# Editing a nanobody against an HxlR-type helix-turn-helix protein

The target was an HTH hxlR-type domain-containing protein from Pseudomonadota: MLRRPCSKLGRYFRLRKYRQKSKVPTRTSELESSLEKKQRQLPDSCGLGPALAVIGGKWKALLLWQIHQAQPCRFGELKRLQPEISEKMLIQHLREMEADGIIHREVFHQVPPRVEYSVTPEGAELDLALAPLAEWGKKHQERTEKAKAGAARAARTAAEGAARG

The starting binder was a nanobody of 119 residues: EVQLVESGGGLVQPGGSLTLSCAASGSTINIFWMAWYRQAPGKKRELVAGIFSDGKKNYMDSVKGRFTISRDNAKNSVYLQMNSLRAEDTAVYYCAAARGDDVDLPTYWGQGTLVTVSS

Backbone model:
Amino acid sequence: MLRRPCSKLGRYFRLRKYRQKSKVPTRTSELESSLEKKQRQLPDSCGLGPALAVIGGKWKALLLWQIHQAQPCRFGELKRLQPEISEKMLIQHLREMEADGIIHREVFHQVPPRVEYSVTPEGAELDLALAPLAEWGKKHQERTEKAKAGAARAARTAAEGAARG
Amino acid sequence: EVQLVESGGGLVQPGGSLTLSCAASGSTINIFWMAWYRQAPGKKRELVAGIFSDGKKNYMDSVKGRFTISRDNAKNSVYLQMNSLRAEDTAVYYCAAARGDDVDLPTYWGQGTLVTVSS
């Protein structure tokens, strides 16, 4: 079971991280820019910030899961599994996920060449870590749908009472 | 959405040289593979040479050492330098491009340019 994210310890580490400017090689500078593009100031000390920098957004968690299930897989297979994602966005996400080290892009230099995707060990670990979050999401959706059904029933009952009154 | 226009075909004698050009226009961002295919009468279209956006190249065996593919990313253009031409190189040559990584299934094709190698 996960510890509480952003605990008192996480808040303490955030203050220390904020005061401590690290020396940034060119590669690290690009990673920090990528975090800023996701437009979140998440505390790095609790681990949620780094995790969301990698997997946050609408599509990447789903793509990671799909690649893990179907590997080795092709670009067109991923596009067909998720027709709502644009080709441009799919390309962008796959390149970002490769750069973040959670998927592997293999180029077979044959004639014609072939490209396949798989998860890295780090990506597989991340995919497994997402399962409890997905389960929480399902329970949350069920609670929300029960509340909507209850509110709709109460509104119908109130309308029936008002019509007699 | 991507248009490819070839040029440079023509009649040439055996042992001669030609340079084919292909210009891409439209939405050319994220084209990671451009290639030349050829089709002789009565034969299947076949990959001749291809080039990735990072400059890595592939050639069919029969043209290695004779043909050179190159790419100018600033002009969105690809070139095929064909040297030591042989009669069996006679074909319609097509420029092709793939967006995304299914490079063995190109999506965009030019109209083709005829190369005839004859005495």

The site mixed charged and nonpolar surfaces. The target's Arg74, Arg95 and Arg105 supplied positive charge and Glu87 negative charge, while Phe75, Ile91 and a loop carrying Val111, Pro112 and Pro113 offered places to pack. The nanobody met them with its three binding loops, CDR1 to CDR3, and its framework residue Leu47.

All structures and effects on binding were computed, not measured. Numbering runs sequentially along each chain and follows no antibody scheme. Each trial edited the incumbent, the best binder so far, and was compared with it.

Trial 1. The binder with tyrosine in place of both Asn30 and Asp104 was predicted to fall far short of the incumbent. Asn30, in CDR1, had rested against the target's Ile91, while Asp104, in CDR3, had formed a salt bridge with Arg74 and touched Pro112. The variant could not be placed reliably on the target. Losing a charge pair was a plausible cause, but either bulky ring might have contributed.

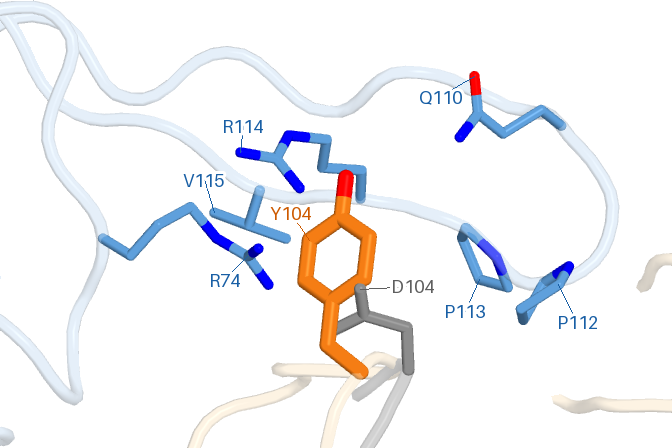
Tyrosine in place of Asp104, overlaid on the earlier pose near the target's Arg74 and Pro112, with the old side chain gray, the new one orange and target residues blue. Dashes in these pictures mark polar contacts in a single prediction; the text follows the consensus of the predictions, so the two can differ.

Trial 2. With threonine in place of Lys57, the computed binding outlook was likely neutral. Neither side chain at this CDR2 position made a lasting contact with the target, which may explain why shortening it and removing its charge mattered little. Lysine stayed.

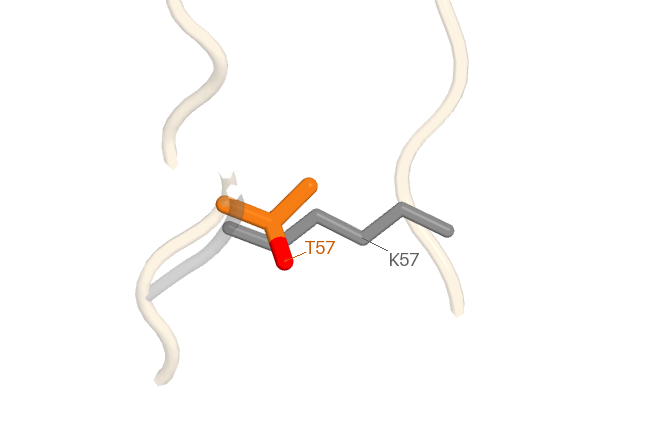
Threonine in place of Lys57, with no target residue near enough to draw.

Trial 3. This variant carried threonine in place of Asp102 and valine in place of Asp104, and the predicted verdict was a severely impaired binder. Both CDR3 aspartates had paired with the target's Arg74, and Asp102 had also hydrogen-bonded to the backbone of Phe75 and Gly76. No trustworthy pose emerged. Neutral replacements presumably left the arginine without its charge partners, though the cost could not be divided between the edits.

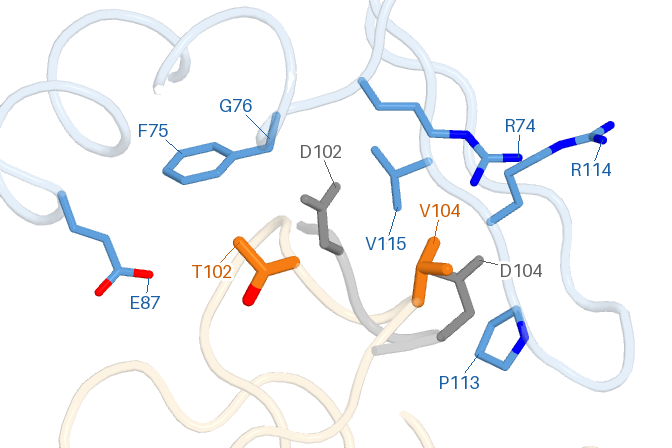
Threonine and valine in place of Asp102 and Asp104, with the target's Arg74, Phe75 and Gly76.

Trial 4. The variant with glutamine in place of Gly100 was expected to lose a great deal of affinity. This CDR3 glycine had only grazed the target's Phe75 and Ile91, and the glutamine's placement was uncertain. Glycine fits tight spaces and allows unusual backbone turns, and the loop may have relied on either property.

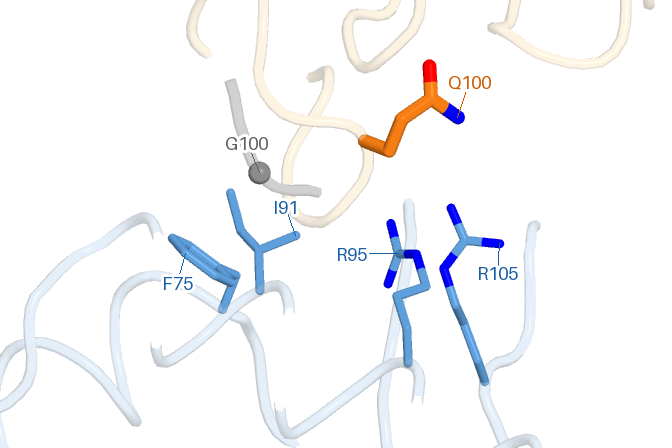
Glutamine in place of Gly100, overlaid on the earlier pose near the target's Phe75 and Ile91.

Trial 5. Calculations indicated that lysine in place of Tyr59, together with tyrosine in place of Arg99, disfavored complex formation. Tyr59, in CDR2, had brushed the target's Val111, whereas Arg99, in CDR3, had made a salt bridge with Glu87. Losing that bridge was the more obvious suspect, but paired edits and an unresolved pose left the question open.

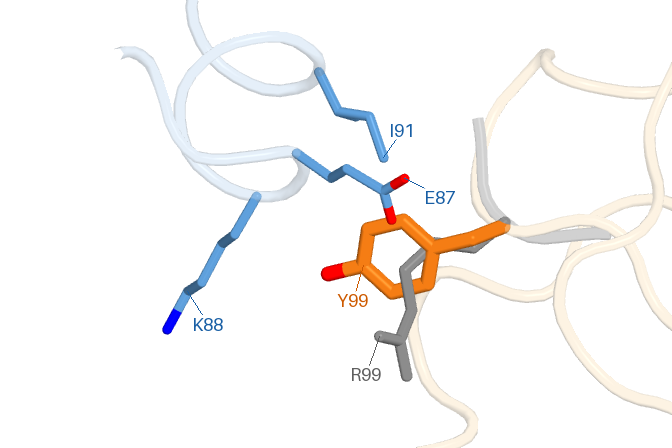
Tyrosine in place of Arg99, with the target's Glu87, Lys88 and Ile91.

Trial 6. Leucine in place of Asn58 seemed to help predicted binding, and the variant became the incumbent. The CDR2 asparagine had only skimmed the target's Gln110, Val111 and Pro113. Leucine settled against His109 and Pro113, whose rings probably suited its nonpolar branch. Elsewhere, the binder's Phe32, Phe52 and Val103 gained contact with the target's Arg105, His109 and Arg114, respectively, although Asp102 lost its hydrogen bond to the backbone of the target's Phe75.

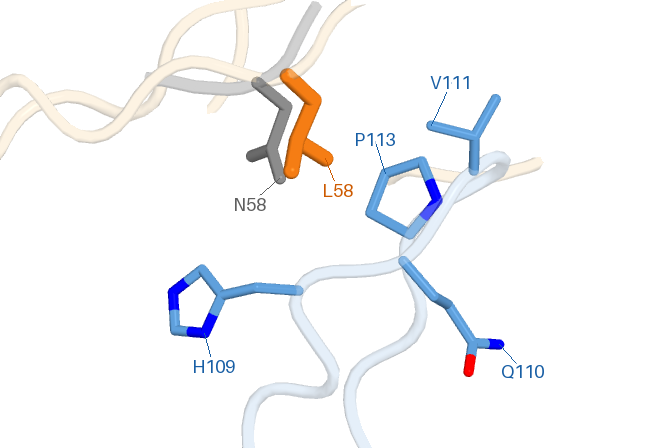
Leucine in place of Asn58, with the target's His109, Gln110, Val111 and Pro113.

Trial 7. The binder with aspartate in place of Val103 was predicted to underperform the new incumbent by a wide margin. This CDR3 valine had nestled against the target's Pro113, Arg114 and Val115, and the variant had no dependable pose. Despite the nearby arginine, the position seemed to call for nonpolar packing, perhaps because stripping water from a carboxylate is costly.

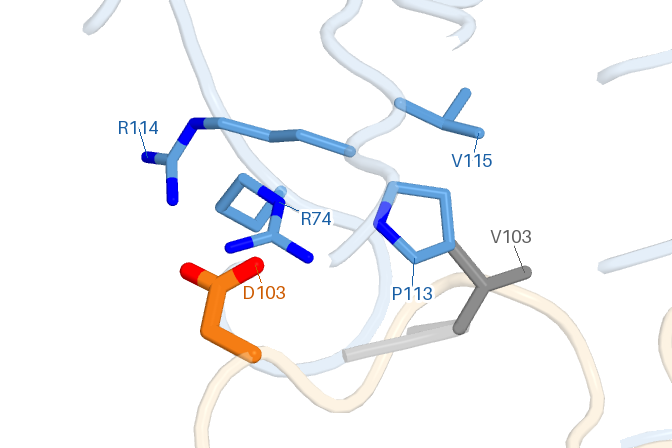
Aspartate in place of Val103, overlaid on the earlier pose near the target's Pro113, Arg114 and Val115.

Trial 8. With glutamate in place of Phe32, the computed binding outlook was strongly negative. In the incumbent, this CDR1 ring lay against the target's Arg105 and Val107. Glutamate could in principle pair with arginine, but its contacts could not be modelled with confidence. The broad aromatic face was probably worth more here than another negative charge.

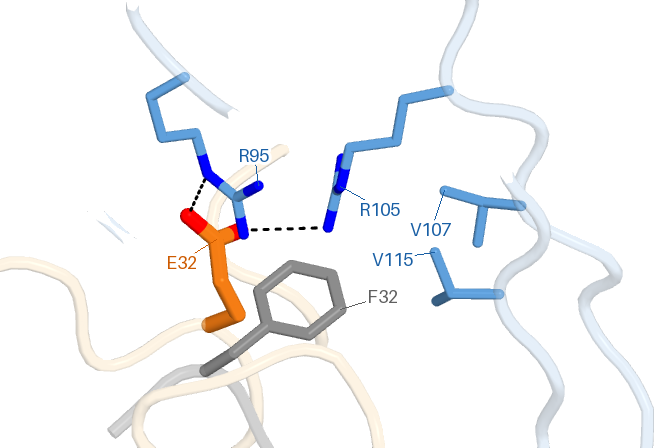
Glutamate in place of Phe32, with the target's Arg95, Arg105, Val107 and Val115.

Trial 9. This variant carried tyrosine in place of Trp33, and the predicted verdict was an improved binder, so the edit was kept. Both rings at this CDR1 position packed against the target's Pro113, a common pairing of aromatic and proline. The contact changes came in CDR3, where Asp101 now touched the target's Phe75 and Asp102 regained its hydrogen bond to that residue's backbone. The smaller ring may have let CDR3 seat more closely.

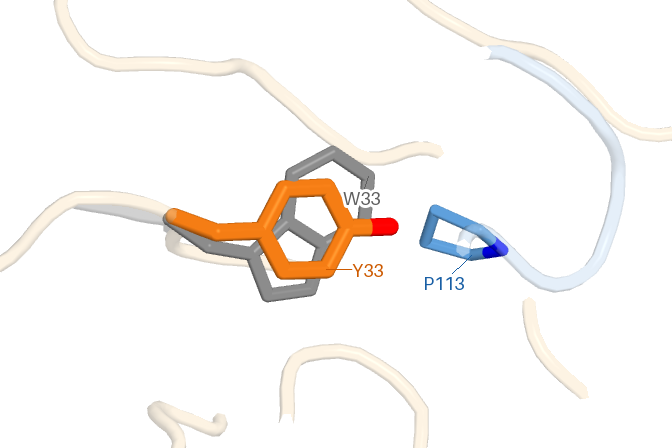
Tyrosine in place of Trp33, beside the target's Pro113.

Trial 10. The variant with serine in place of Ile29 and asparagine in place of Leu58 was expected to gain affinity, and both edits were carried forward. Position 29, in CDR1, had no stable target contact before or after. The restored Asn58 gave up leucine's contact with the target's Pro113, but hydrogen-bonded to the backbone of His109 and Gln110 and packed against both and Val111. The binder's Phe32 also reached the target's Val115. An amide suits exposed backbone, yet leucine had beaten asparagine in trial 6. Ser29 or Tyr33 may have changed how the loops sat, or serine may have supplied the gain itself; the trial could not separate these possibilities.

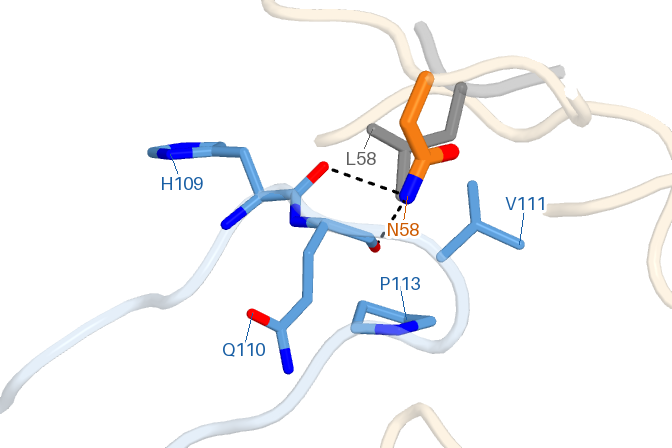
Asparagine in place of Leu58, with the target's His109, Gln110, Val111 and Pro113.

Trial 11. Calculations indicated that leucine in place of Arg99 strongly disfavored complex formation. Leucine still touched the target's Glu87 but could not form the salt bridge, and the binder's Phe32 and Leu47 lost contact with Val115 and Pro112, respectively. As trial 5 had hinted, this position appeared to need positive charge as well as bulk.

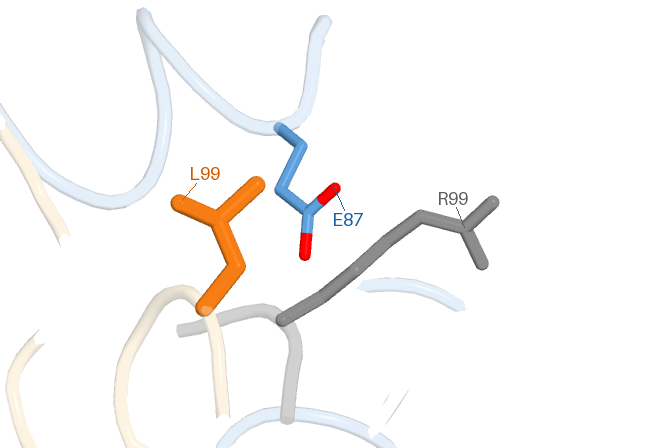
Leucine in place of Arg99, beside the target's Glu87.

Trial 12. Glutamate in place of Asp101, combined with serine in place of Asp102, seemed to hurt predicted binding. Asp101 had formed salt bridges with the target's Arg95 and Arg105 and a hydrogen bond with Tyr117. Of these, the longer glutamate kept only the Arg95 bridge. Ser102 still touched the target's Phe75 but lacked the Arg74 bridge and the backbone hydrogen bonds. Gains elsewhere, including a hydrogen bond from the binder's Asn30 to Arg95, evidently did not compensate. Either edit could have caused the decline.

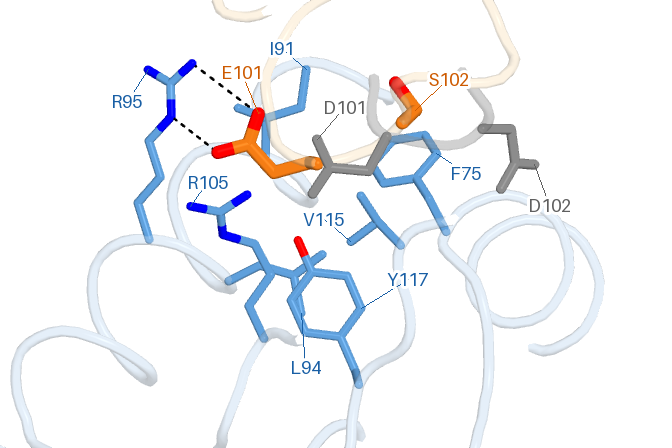
Glutamate and serine in place of Asp101 and Asp102, with the target's Phe75, Arg95, Arg105 and Tyr117.

Trial 13. The binder with alanine in place of Gly100 was predicted to underperform the incumbent. Alanine made firmer contact with the target's Phe75, but the binder's Asn30, Phe32 and Leu47 came away from Ile91, Val115 and Pro112, respectively. Even a methyl group may have shifted the fit, consistent with the larger penalty for glutamine in trial 4.

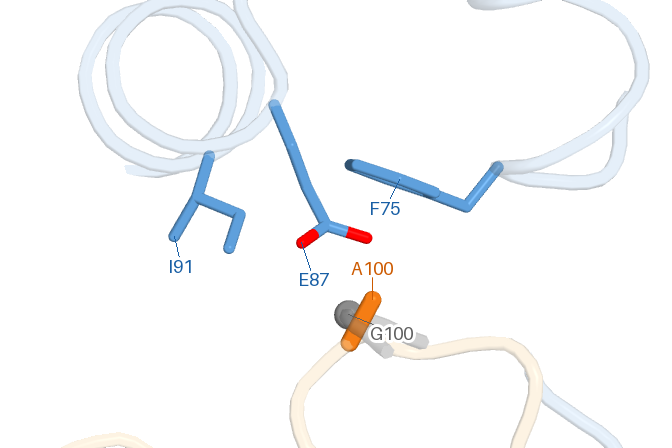
Alanine in place of Gly100, with the target's Phe75, Glu87 and Ile91.

Trial 14. With leucine in place of Asp102, the modelled binding outlook was sharply negative. Leucine preserved packing against the target's Phe75 but lost the Arg74 salt bridge and the hydrogen bonds to the Phe75 and Gly76 backbone. The binder's Phe32 also moved from Arg105, Val107 and Val115 to Ile91 and Arg95 on the target. This single edit suggested that a similarly branched shape could not stand in for the carboxylate.

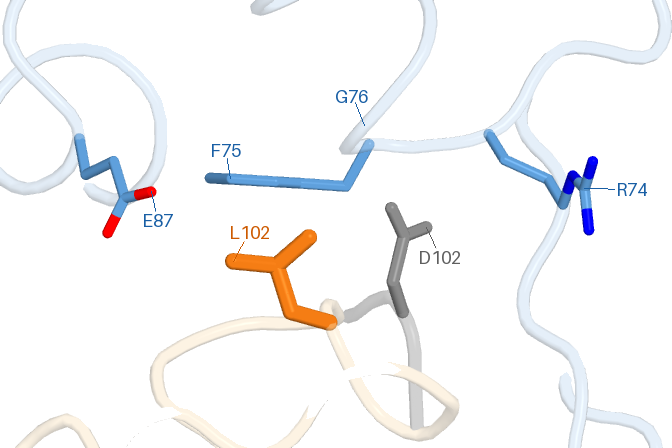
Leucine in place of Asp102, with the target's Arg74, Phe75 and Gly76.

Trial 15. This variant carried tryptophan in place of Asp102 and phenylalanine in place of Val103, and the predicted verdict was a greatly impaired binder. The edits removed the aspartate's polar links to the target and enlarged a side chain that had fitted against Pro113 and Arg114. Lost charge and crowding were both plausible causes, but there was no reliable pose to check.

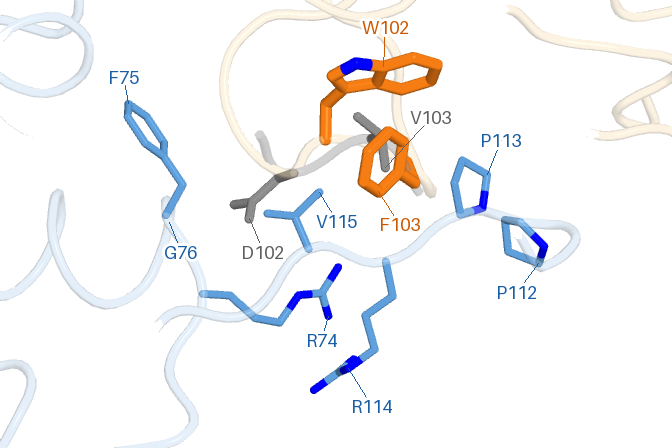
Tryptophan and phenylalanine in place of Asp102 and Val103, with the target's Arg74, Phe75, Pro113 and Arg114.

The best design overall came from trial 10: EVQLVESGGGLVQPGGSLTLSCAASGSTSNIFYMAWYRQAPGKKRELVAGIFSDGKKNYMDSVKGRFTISRDNAKNSVYLQMNSLRAEDTAVYYCAAARGDDVDLPTYWGQGTLVTVSS

It differed from the start only by serine in place of Ile29 and tyrosine in place of Trp33, since position 58 had returned to asparagine. Its predicted binding was far better than the start's, and its interface was modelled with moderate confidence.

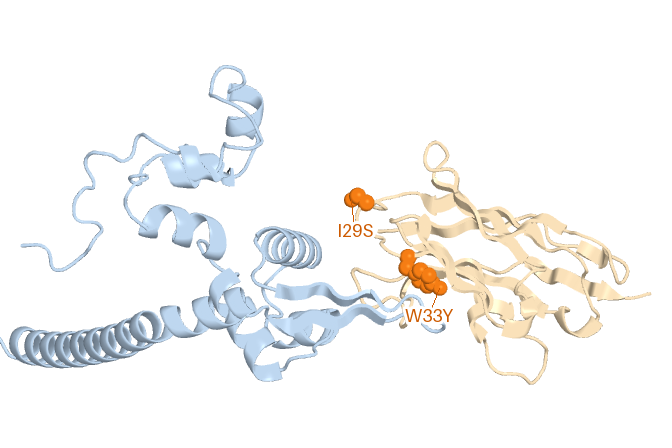
The final complex, with the target pale blue, the binder pale orange and the changed side chains, Ser29 and Tyr33, as orange spheres.

Against this target, the predictions favored a CDR3 with precisely placed charges: Arg99 facing the target's Glu87, Asp101 meeting Arg95, Arg105 and Tyr117, and Asp102 and Asp104 pairing with Arg74. The evidence was clearest for Arg99 and Asp102, since the others were edited only in pairs. Within that loop, glycine was preferred at 100 and a compact, nonpolar valine at 103.

Elsewhere on the binder, they favored an aromatic ring at 32 and tyrosine over tryptophan at 33, against the target's Pro113. Position 58 could engage the target's His109 loop through leucine packing or asparagine hydrogen bonds, with asparagine faring best alongside Ser29 and Tyr33. The predictions argued against neutralizing the CDR3 salt bridges, adding bulk at 100, or putting acids at 32 and 103 simply because a target arginine lay nearby.